# Fitting a minibinder to an Lrp/AsnC regulator

The surface covered by this binder consists of a helix, a neighbouring strand and a loop on an Lrp/AsnC family transcriptional regulator. A 77-residue minibinder lies across it, using its first and third helices.

Target sequence: MIKDILKILETDARTTTKQIATMTNIPTAEVARLIKQAEKDHTILKYKTMINWDKVGEEQVWALIEVKIAPQRELGFDSIAERIYRFAQARTVYLVSGTYDLLVLAVGKTMHEVADFVSQKLAPIEGVQGTITHFALKRYKEDGEILEGEEGVKRQPVIL

Starting binder: GEDMILQAELVNTFLYLINNYDDEKIIQEKLSAAAEEILKRPGISEKAKKEILELYDHLMKQVEEYIKIIEERRRKQ

The two are predicted to dock like this:
Amino acid sequence: MIKDILKILETDARTTTKQIATMTNIPTAEVARLIKQAEKDHTILKYKTMINWDKVGEEQVWALIEVKIAPQRELGFDSIAERIYRFAQARTVYLVSGTYDLLVLAVGKTMHEVADFVSQKLAPIEGVQGTITHFALKRYKEDGEILEGEEGVKRQPVIL
Amino acid sequence: GEDMILQAELVNTFLYLINNYDDEKIIQEKLSAAAEEILKRPGISEKAKKEILELYDHLMKQVEEYIKIIEERRRKQ
Repeated sequence: MIKDILKILETDARTTTKQIATMTNIPTAEVARLIKQAEKDHTILKYKTMINWDKVGEEQVWALIEVKIAPQRELGFDSIAERIYRFAQARTVYLVSGTYDLLVLAVGKTMHEVADFVSQKLAPIEGVQGTITHFALKRYKEDGEILEGEEGVKRQPVIL
Repeated sequence: GEDMILQAELVNTFLYLINNYDDEKIIQEKLSAAAEEILKRPGISEKAKKEILELYDHLMKQVEEYIKIIEERRRKQ
């Protein structure tokens, strides 16, 4: 019941309670109640708009930061992750499998801001063995939405 | 575009250097050399040169700040 309502809102948050009621065969008043309950108990965290800022001309600098945590485990992954996710610059923090331990997605207005975040906040954390930063030079698709439009990459000459 | 690529190179050099060296002068010397290499590249615009120089000046100061943070951490240990 609530799962179907949440799936509809996740796809299009502008879907009205009446539209959701029709789609789910749930009375409109009950849909409204369930949504309000989900907001109150933080099952619904936030309503956001996905914006293609490249089309607006507003500059954002995104980076994927690999964080390696020292093998000596006096500090747990959760403790270090918490220190990181308390920074507003860290938009996403995952414990990951593979060759590094935490994946951090960070944003700033400039390369300066990302560099400052890494050097002043991330790298000095006790237990952080090292970091590797990958700047997103172009974002093609994000959370299921294609960002590349009709105004795409400039034409390239063929060089042979 | 091209400005972003050159800036990313310099920032990544800076982040690599602070991760692998602990001597402020060595880090600054290597960062200076990296900035010089970028500034000498064929086809680099005057706008791009200005932006790289501004970024370089900022990062040189950040080397000092990073070393202060690390030295403060060591003193508390």

Binder helix 1 rests on a largely nonpolar patch that includes the target's Met111, Ala115, Val118 and Phe135. Helix 3 runs past the target's more polar His112, Asp116 and Gln120 to Pro124 in the loop.

Every structure and change in binding here comes from computation, not measurement. Each step mutates the parent sequence, meaning the best design so far, and is compared with it.

## Step 1: Q7S and L15M

Does binding survive Q7S and L15M intact?

Result: No, it is predicted to weaken sharply.

In helix 1, Gln7 lies against the target's Met111, and Leu15 against its Val118 and Thr133. The variant has no reliable pose and is dropped. Serine may be too short, or methionine a poor substitute for branched leucine.

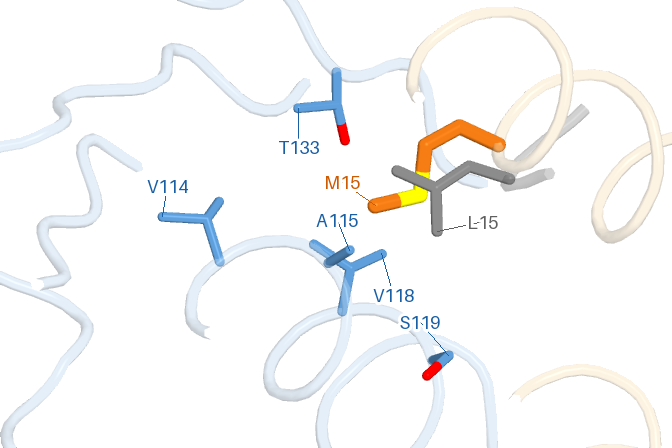
L15M near target Val118 and Thr133, with the old side chain gray, the new one orange and target residues blue. The close-ups each come from a single predicted structure, whose polar contacts are dashed; the text counts only contacts that most of the models share.

## Step 2: V11F, I69H and R73L

Would you expect V11F, I69H and R73L to help the binder engage?

Result: No, they should hinder it greatly.

The parent's Val11 meets target Ala115 and Phe135, Ile69 meets target Gln120 and Pro124, and Arg73 hydrogen-bonds to the Pro124 backbone. No convincing complex emerges, so the parent stays. Phenylalanine may crowd the interface, and leucine cannot make arginine's bond.

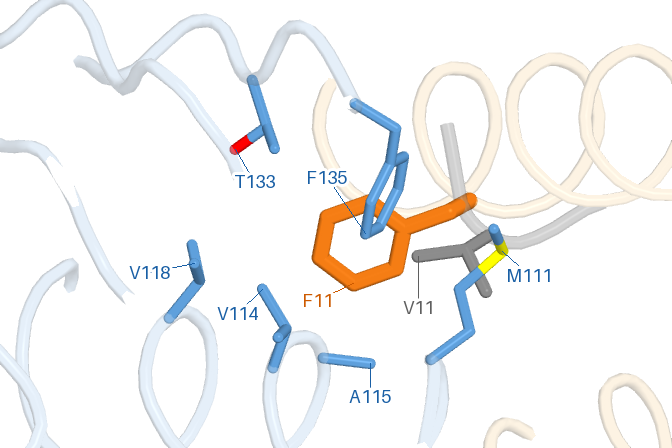
V11F beside target Met111, Ala115 and Phe135.

## Step 3: A8V and Q62M

Do A8V and Q62M improve, impair or maintain binding?

Result: They likely maintain it.

Val8, like alanine, contacts target Met111 and Phe135. Gln62 lies against target Asp116 and hydrogen-bonds to Gln120; Met62 adds target His112 and Ala115, holding Gln120 through a backbone bond. However, the binder loses Val11's contact with Ala115 and His58's bond to Asp116. Gains and losses may cancel, and the parent is kept.

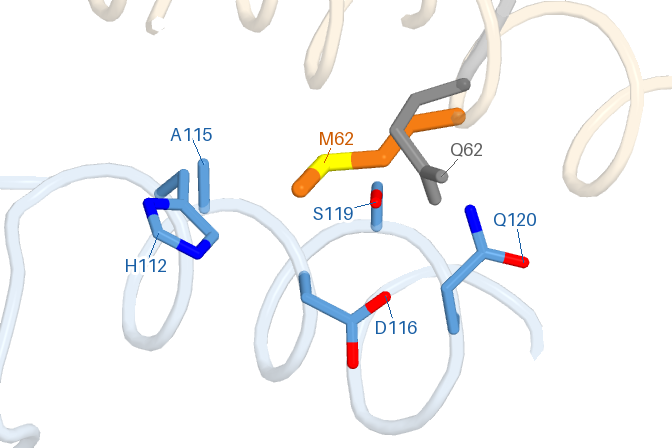
Q62M among target His112, Ala115, Asp116 and Gln120.

## Step 4: V11L and F14L

In your view, do V11L and F14L make the binder stick better?

Result: No, predicted binding is far worse.

The binder's Val11 and Phe14 share target Ala115, with Phe14 also covering Ser119. Both replacements are hydrophobic, yet the variant finds no dependable placement and is discarded. Shape probably matters here as well as greasiness.

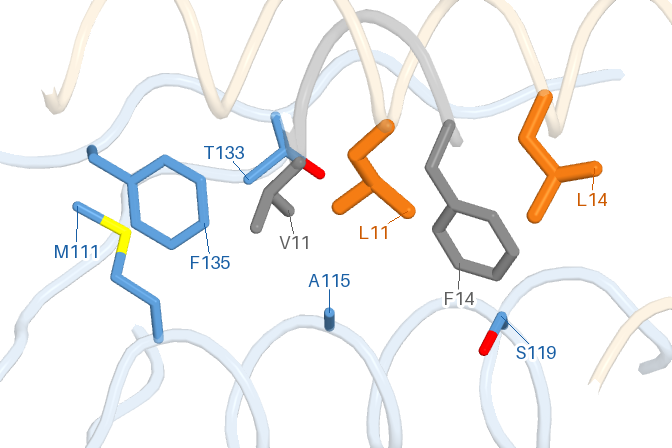
V11L and F14L around target Ala115, Ser119 and Phe135.

## Step 5: N12D, L55I and Y66P

Is the N12D, L55I and Y66P variant better, worse or tied?

Result: Worse, by a wide predicted margin.

The parent's Asn12 touches target Phe135, Leu55 touches target His112, and Tyr66 only grazes the region around target Pro124. The new pose is uncertain, and the parent stands. Aspartate brings charge to an aromatic ring, while proline may disrupt helix 3.

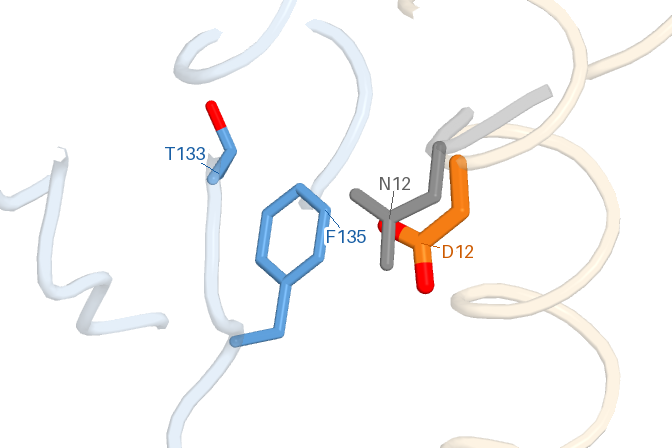
N12D next to target Thr133 and Phe135.

## Step 6: V11T, L55I and Q62L

Does binding survive V11T, L55I and Q62L intact?

Result: Yes, it is predicted to stay about level.

Thr11, similar in shape to valine, keeps target Phe135 and trades Ala115 for Met111. Ile55 adds Met111 to its His112 contact. Leu62 gives up the hydrogen bond to target Gln120 but nestles against it, Ala115 and Asp116. The parent is retained, though tolerance of L55I here points toward N12D or Y66P in step 5.

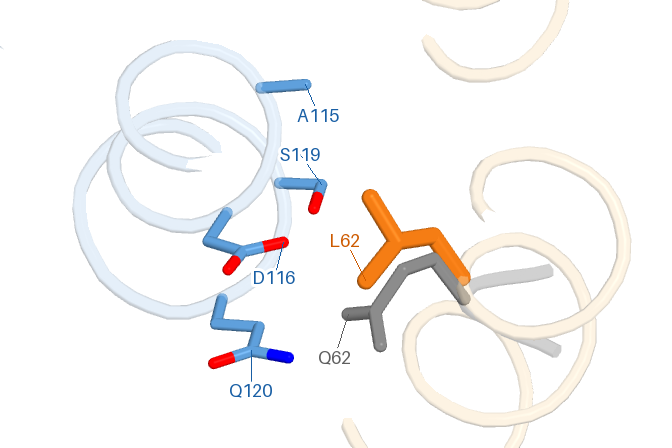
Q62L against target Ala115, Asp116 and Gln120.

## Step 7: V11F and N19T

Should V11F and N19T help the binder engage?

Result: No, they are expected to hinder it severely.

Binder Asn19 only brushes the target strand at Gln129 to Thr131, whereas Val11 sits against Ala115 and Phe135. The variant cannot be placed with confidence and is set aside. With V11F also present in step 2, bulk at position 11 is the likelier cause.

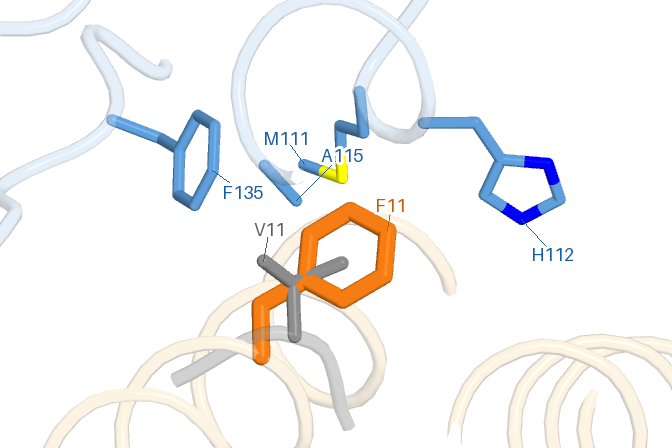
V11F facing target Met111, Ala115 and Phe135.

## Step 8: A8D and I70A

What is your estimate for A8D and I70A: improved, impaired or maintained?

Result: Binding is likely much impaired.

The parent's Ala8 faces target Met111 and Phe135, and Ile70 rests on target Pro124. Burying aspartate in that nonpolar patch would be costly, and alanine offers the proline less surface. Either could explain the lack of a settled pose, and neither is kept.

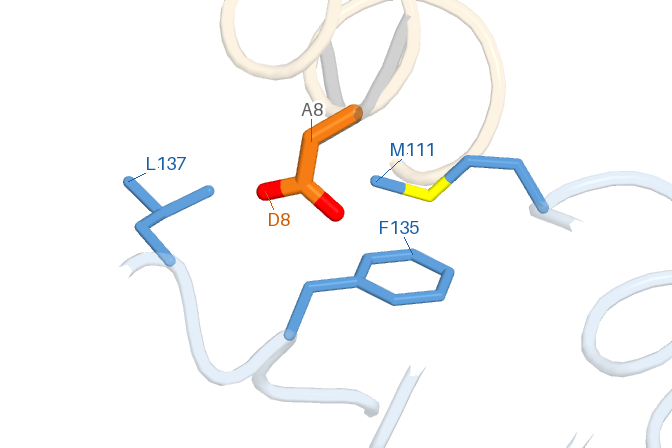
A8D, laid onto the parent's pose, near target Met111, Phe135 and Leu137.

## Step 9: F14M, L15F and Q62M

Would F14M, L15F and Q62M make the binder stick better?

Result: No, modelled binding is far worse.

No trustworthy complex forms, so the parent continues. Since Q62M is tolerated in step 3, suspicion falls on helix 1. Met14 removes the ring covering target Ala115 and Ser119, and Phe15 may be too large beside target Val118 and Thr133.

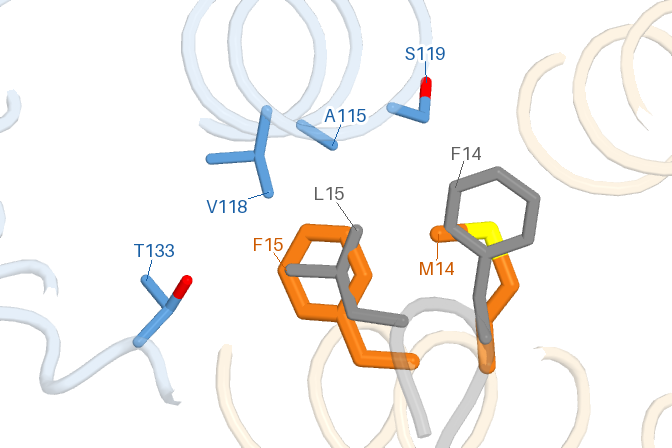
F14M and L15F near target Ala115, Val118, Ser119 and Thr133.

## Step 10: M4R, A8I and Q62R

How would you tag M4R, A8I and Q62R: better, worse or tie?

Result: Better in the prediction, making this the new parent sequence.

Arg4 keeps methionine's contact with target Met111, leaves Leu137 and forms a salt bridge with target Glu59. Ile8 puts more hydrocarbon against Met111 and Phe135. Arg62 forms a salt bridge with target Asp116 and a backbone bond to Gln120.

Elsewhere, binder Asn19 and Arg73 gain bonds to the target backbone at Thr131 and Ile125, Tyr66 settles on Pro124, and Ile69 leaves Gln120. Charge pairing and fuller packing may both contribute, but their shares are unknown.

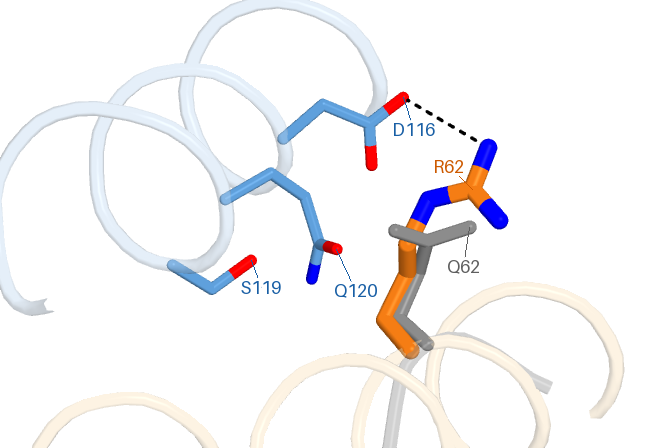
Q62R beside target Asp116 and Gln120.

## Step 11: I18M and L55F

Does binding come through I18M and L55F intact?

Result: No, it is predicted to weaken.

Ile18 lies on target Ser119, but Met18 makes no lasting contact. Phe55 reaches target Met111 as well as His112, while binder Phe14 loses Ala115 and Ile70 loses Pro124. The larger ring may shift the binder off other contacts. The parent remains.

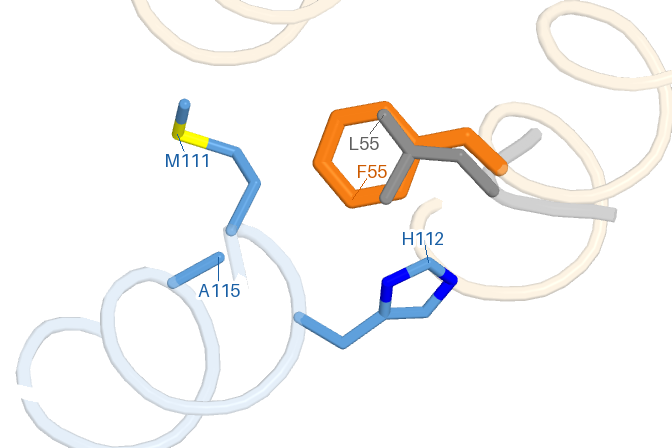
L55F beside target Met111 and His112.

## Step 12: V11W and H58N

Would you expect V11W and H58N to aid engagement?

Result: No, they should hinder it badly.

Tryptophan puts a large ring where valine fits against target Ala115 and Phe135. Asparagine replaces His58, which contacts target His112 and hydrogen-bonds to Asp116. The variant has no credible pose and is dropped, again consistent with limited room at position 11.

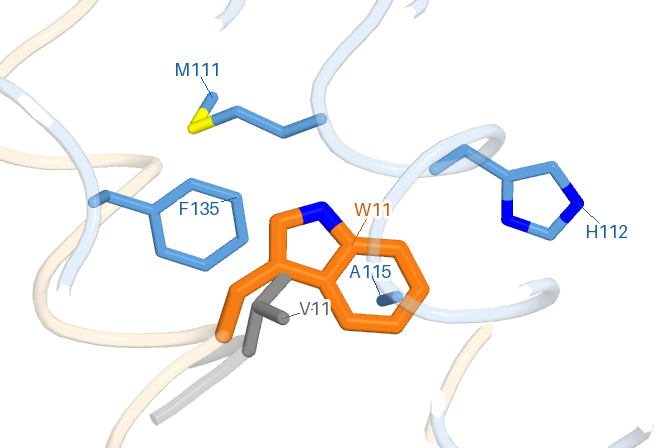
V11W near target Met111, Ala115 and Phe135.

## Step 13: F14Q and Y66H

Are F14Q and Y66H likely to improve, impair or maintain binding?

Result: They likely impair it.

His66 keeps tyrosine's contact with target Pro124 and adds a bond to the Ser119 backbone. Gln14, however, loses target Ala115 and scarcely reaches Ser119, and binder Arg4 loses its salt bridge. New contacts here and elsewhere apparently do not make up the difference, so the parent is kept.

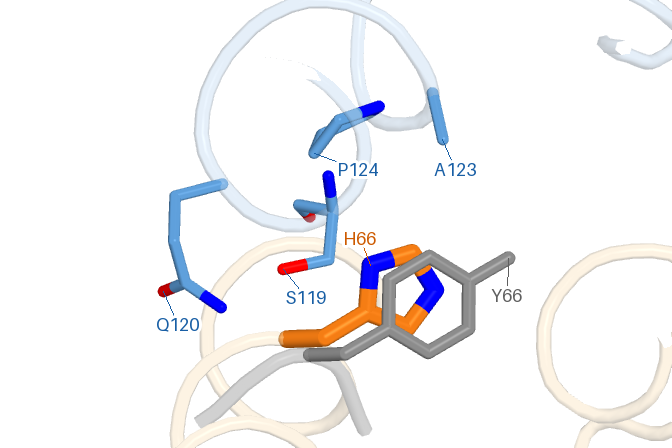
Y66H near target Ser119 and Pro124.

## Step 14: H58R and R62L

Do you think H58R and R62L make the binder stick better?

Result: No, predicted binding stays roughly where it is, and the parent is unchanged.

Arg58 keeps target His112 but loses Asp116. Leu62 gives up the salt bridge, keeps the backbone bond to target Gln120 and spreads onto His112 and Ala115. Nonpolar packing can apparently stand in for polar bonds to Asp116.

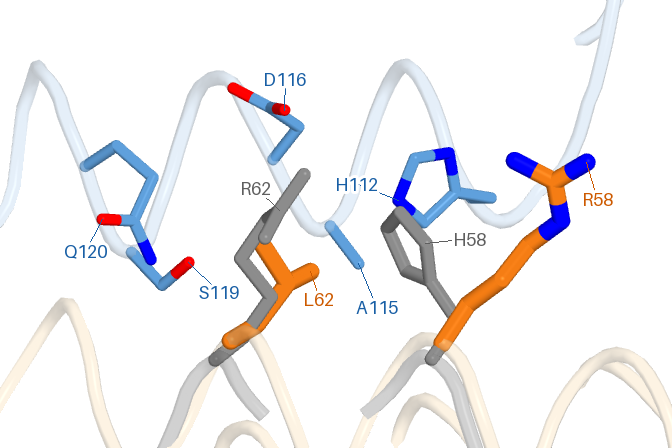
H58R and R62L around target His112, Ala115, Asp116 and Gln120.

## Step 15: Q7F, L15V and R62Q

Better, worse or tie: where do Q7F, L15V and R62Q belong?

Result: Much worse, as modelled.

No reliable pose appears, and the variant is discarded. Gln62 cannot form the salt bridge, but it is the starting residue, so the other mutations look more suspect. Phe7 adds bulk where glutamine now just skims target Met111, and Val15 may fall short of target Val118 and Thr133.

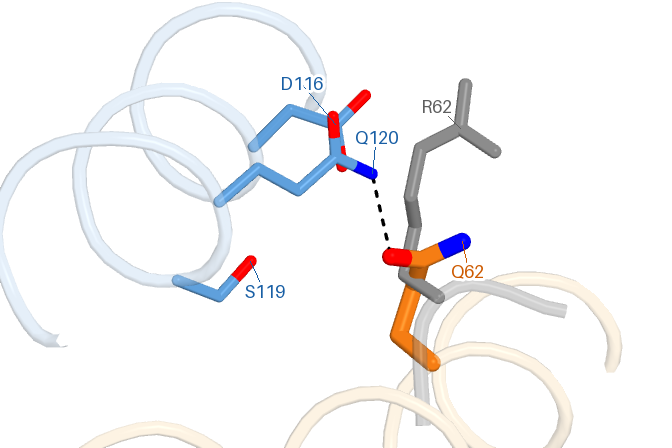
R62Q near target Asp116 and Gln120.

## Step 16: F14K, N19L and R62W

Does binding survive F14K, N19L and R62W?

Result: No, it is predicted to weaken drastically.

Lys14 brings charge to target Ala115, Leu19 cannot make asparagine's bond to the target Thr131 backbone, and Trp62 replaces the salt bridge to Asp116 with a bulky ring. Without a dependable pose, the causes cannot be separated. The parent stays.

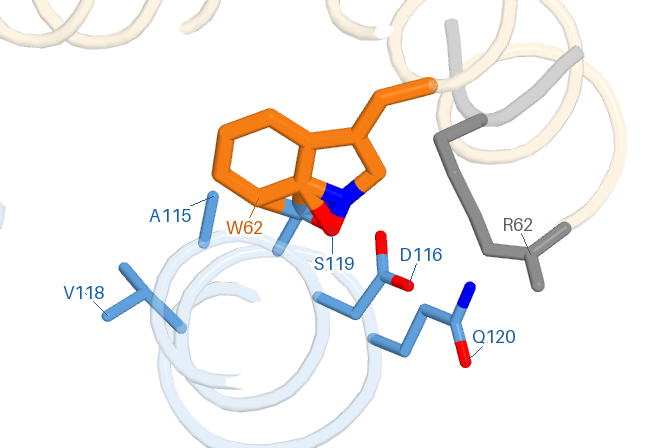
R62W near target Ala115, Asp116 and Gln120.

## Step 17: E54D and I69L

Would you expect E54D and I69L to help engagement?

Result: Yes, they should help, and this becomes the parent sequence.

Glu54 hardly meets target His112, but the shorter Asp54 hydrogen-bonds to it. Leu69 keeps target Pro124 and regains Gln120. Binder Val11 also picks up Met111, and Gln77 bonds to target Glu126. Both mutations preserve chemistry while changing geometry, which suggests a closer fit.

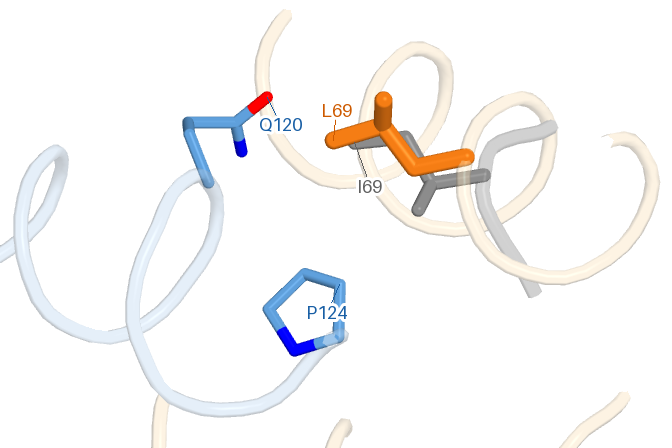
I69L against target Gln120 and Pro124.

## Step 18: N12L and I70M

Estimate the effect of N12L and I70M: do they improve, impair or maintain binding?

Result: They likely improve it, and both are kept.

Leu12 extends asparagine's contact with target Phe135 to Thr133, plausibly suiting this largely nonpolar face. Met70 stays on target Pro124. Binder Arg73 gains backbone bonds to target Ala123 and Val128 and lies against Ile125, although Val11 loses Met111 and Tyr66 loses Pro124. Neither mutation can be credited alone.

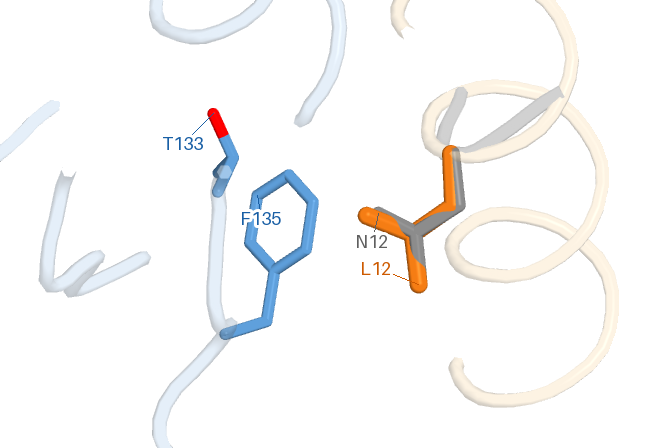
N12L against target Thr133 and Phe135.

## What this target wants from a binder

The best design overall carries M4R, A8I, N12L, E54D, Q62R, I69L and I70M. It is predicted to bind far better than the start, with a confidently modelled interface.

Final binder: GEDRILQIELVLTFLYLINNYDDEKIIQEKLSAAAEEILKRPGISEKAKKEILDLYDHLMKRVEEYIKLMEERRRKQ

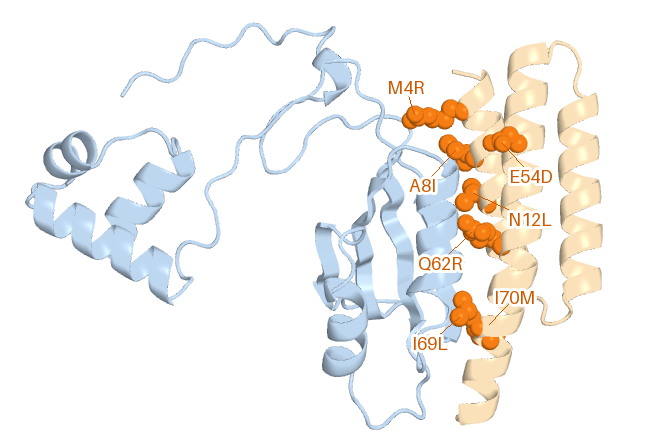
The final complex, with the target pale blue, the binder pale orange and side chains that differ from the start as orange spheres.

On helix 1, the predictions favor closely fitted hydrophobic side chains: Ile8 on target Met111 and Phe135, compact Val11 on Ala115 and Phe135, and Leu12 on Thr133 and Phe135. Phe14, Leu15 and Ile18 cover the target helix from Ala115 to Ser119. Polar residues flank this core, with Arg4 pairing with target Glu59 and Asn19 bonding to the Thr131 backbone.

On helix 3, they favor mixed chemistry. Asp54, Leu55 and His58 surround target His112, and Arg62 pairs with Asp116, although leucine or methionine also appears acceptable there. Nonpolar Leu69 and Met70 cover target Pro124, while Arg73 bonds to the loop's backbone.

The predictions discourage anything larger than valine at binder position 11, replacing Phe14 or Leu15, acidic residues at 8 or 12, and proline within helix 3. Because these mutations always come with others, each warning remains an inference.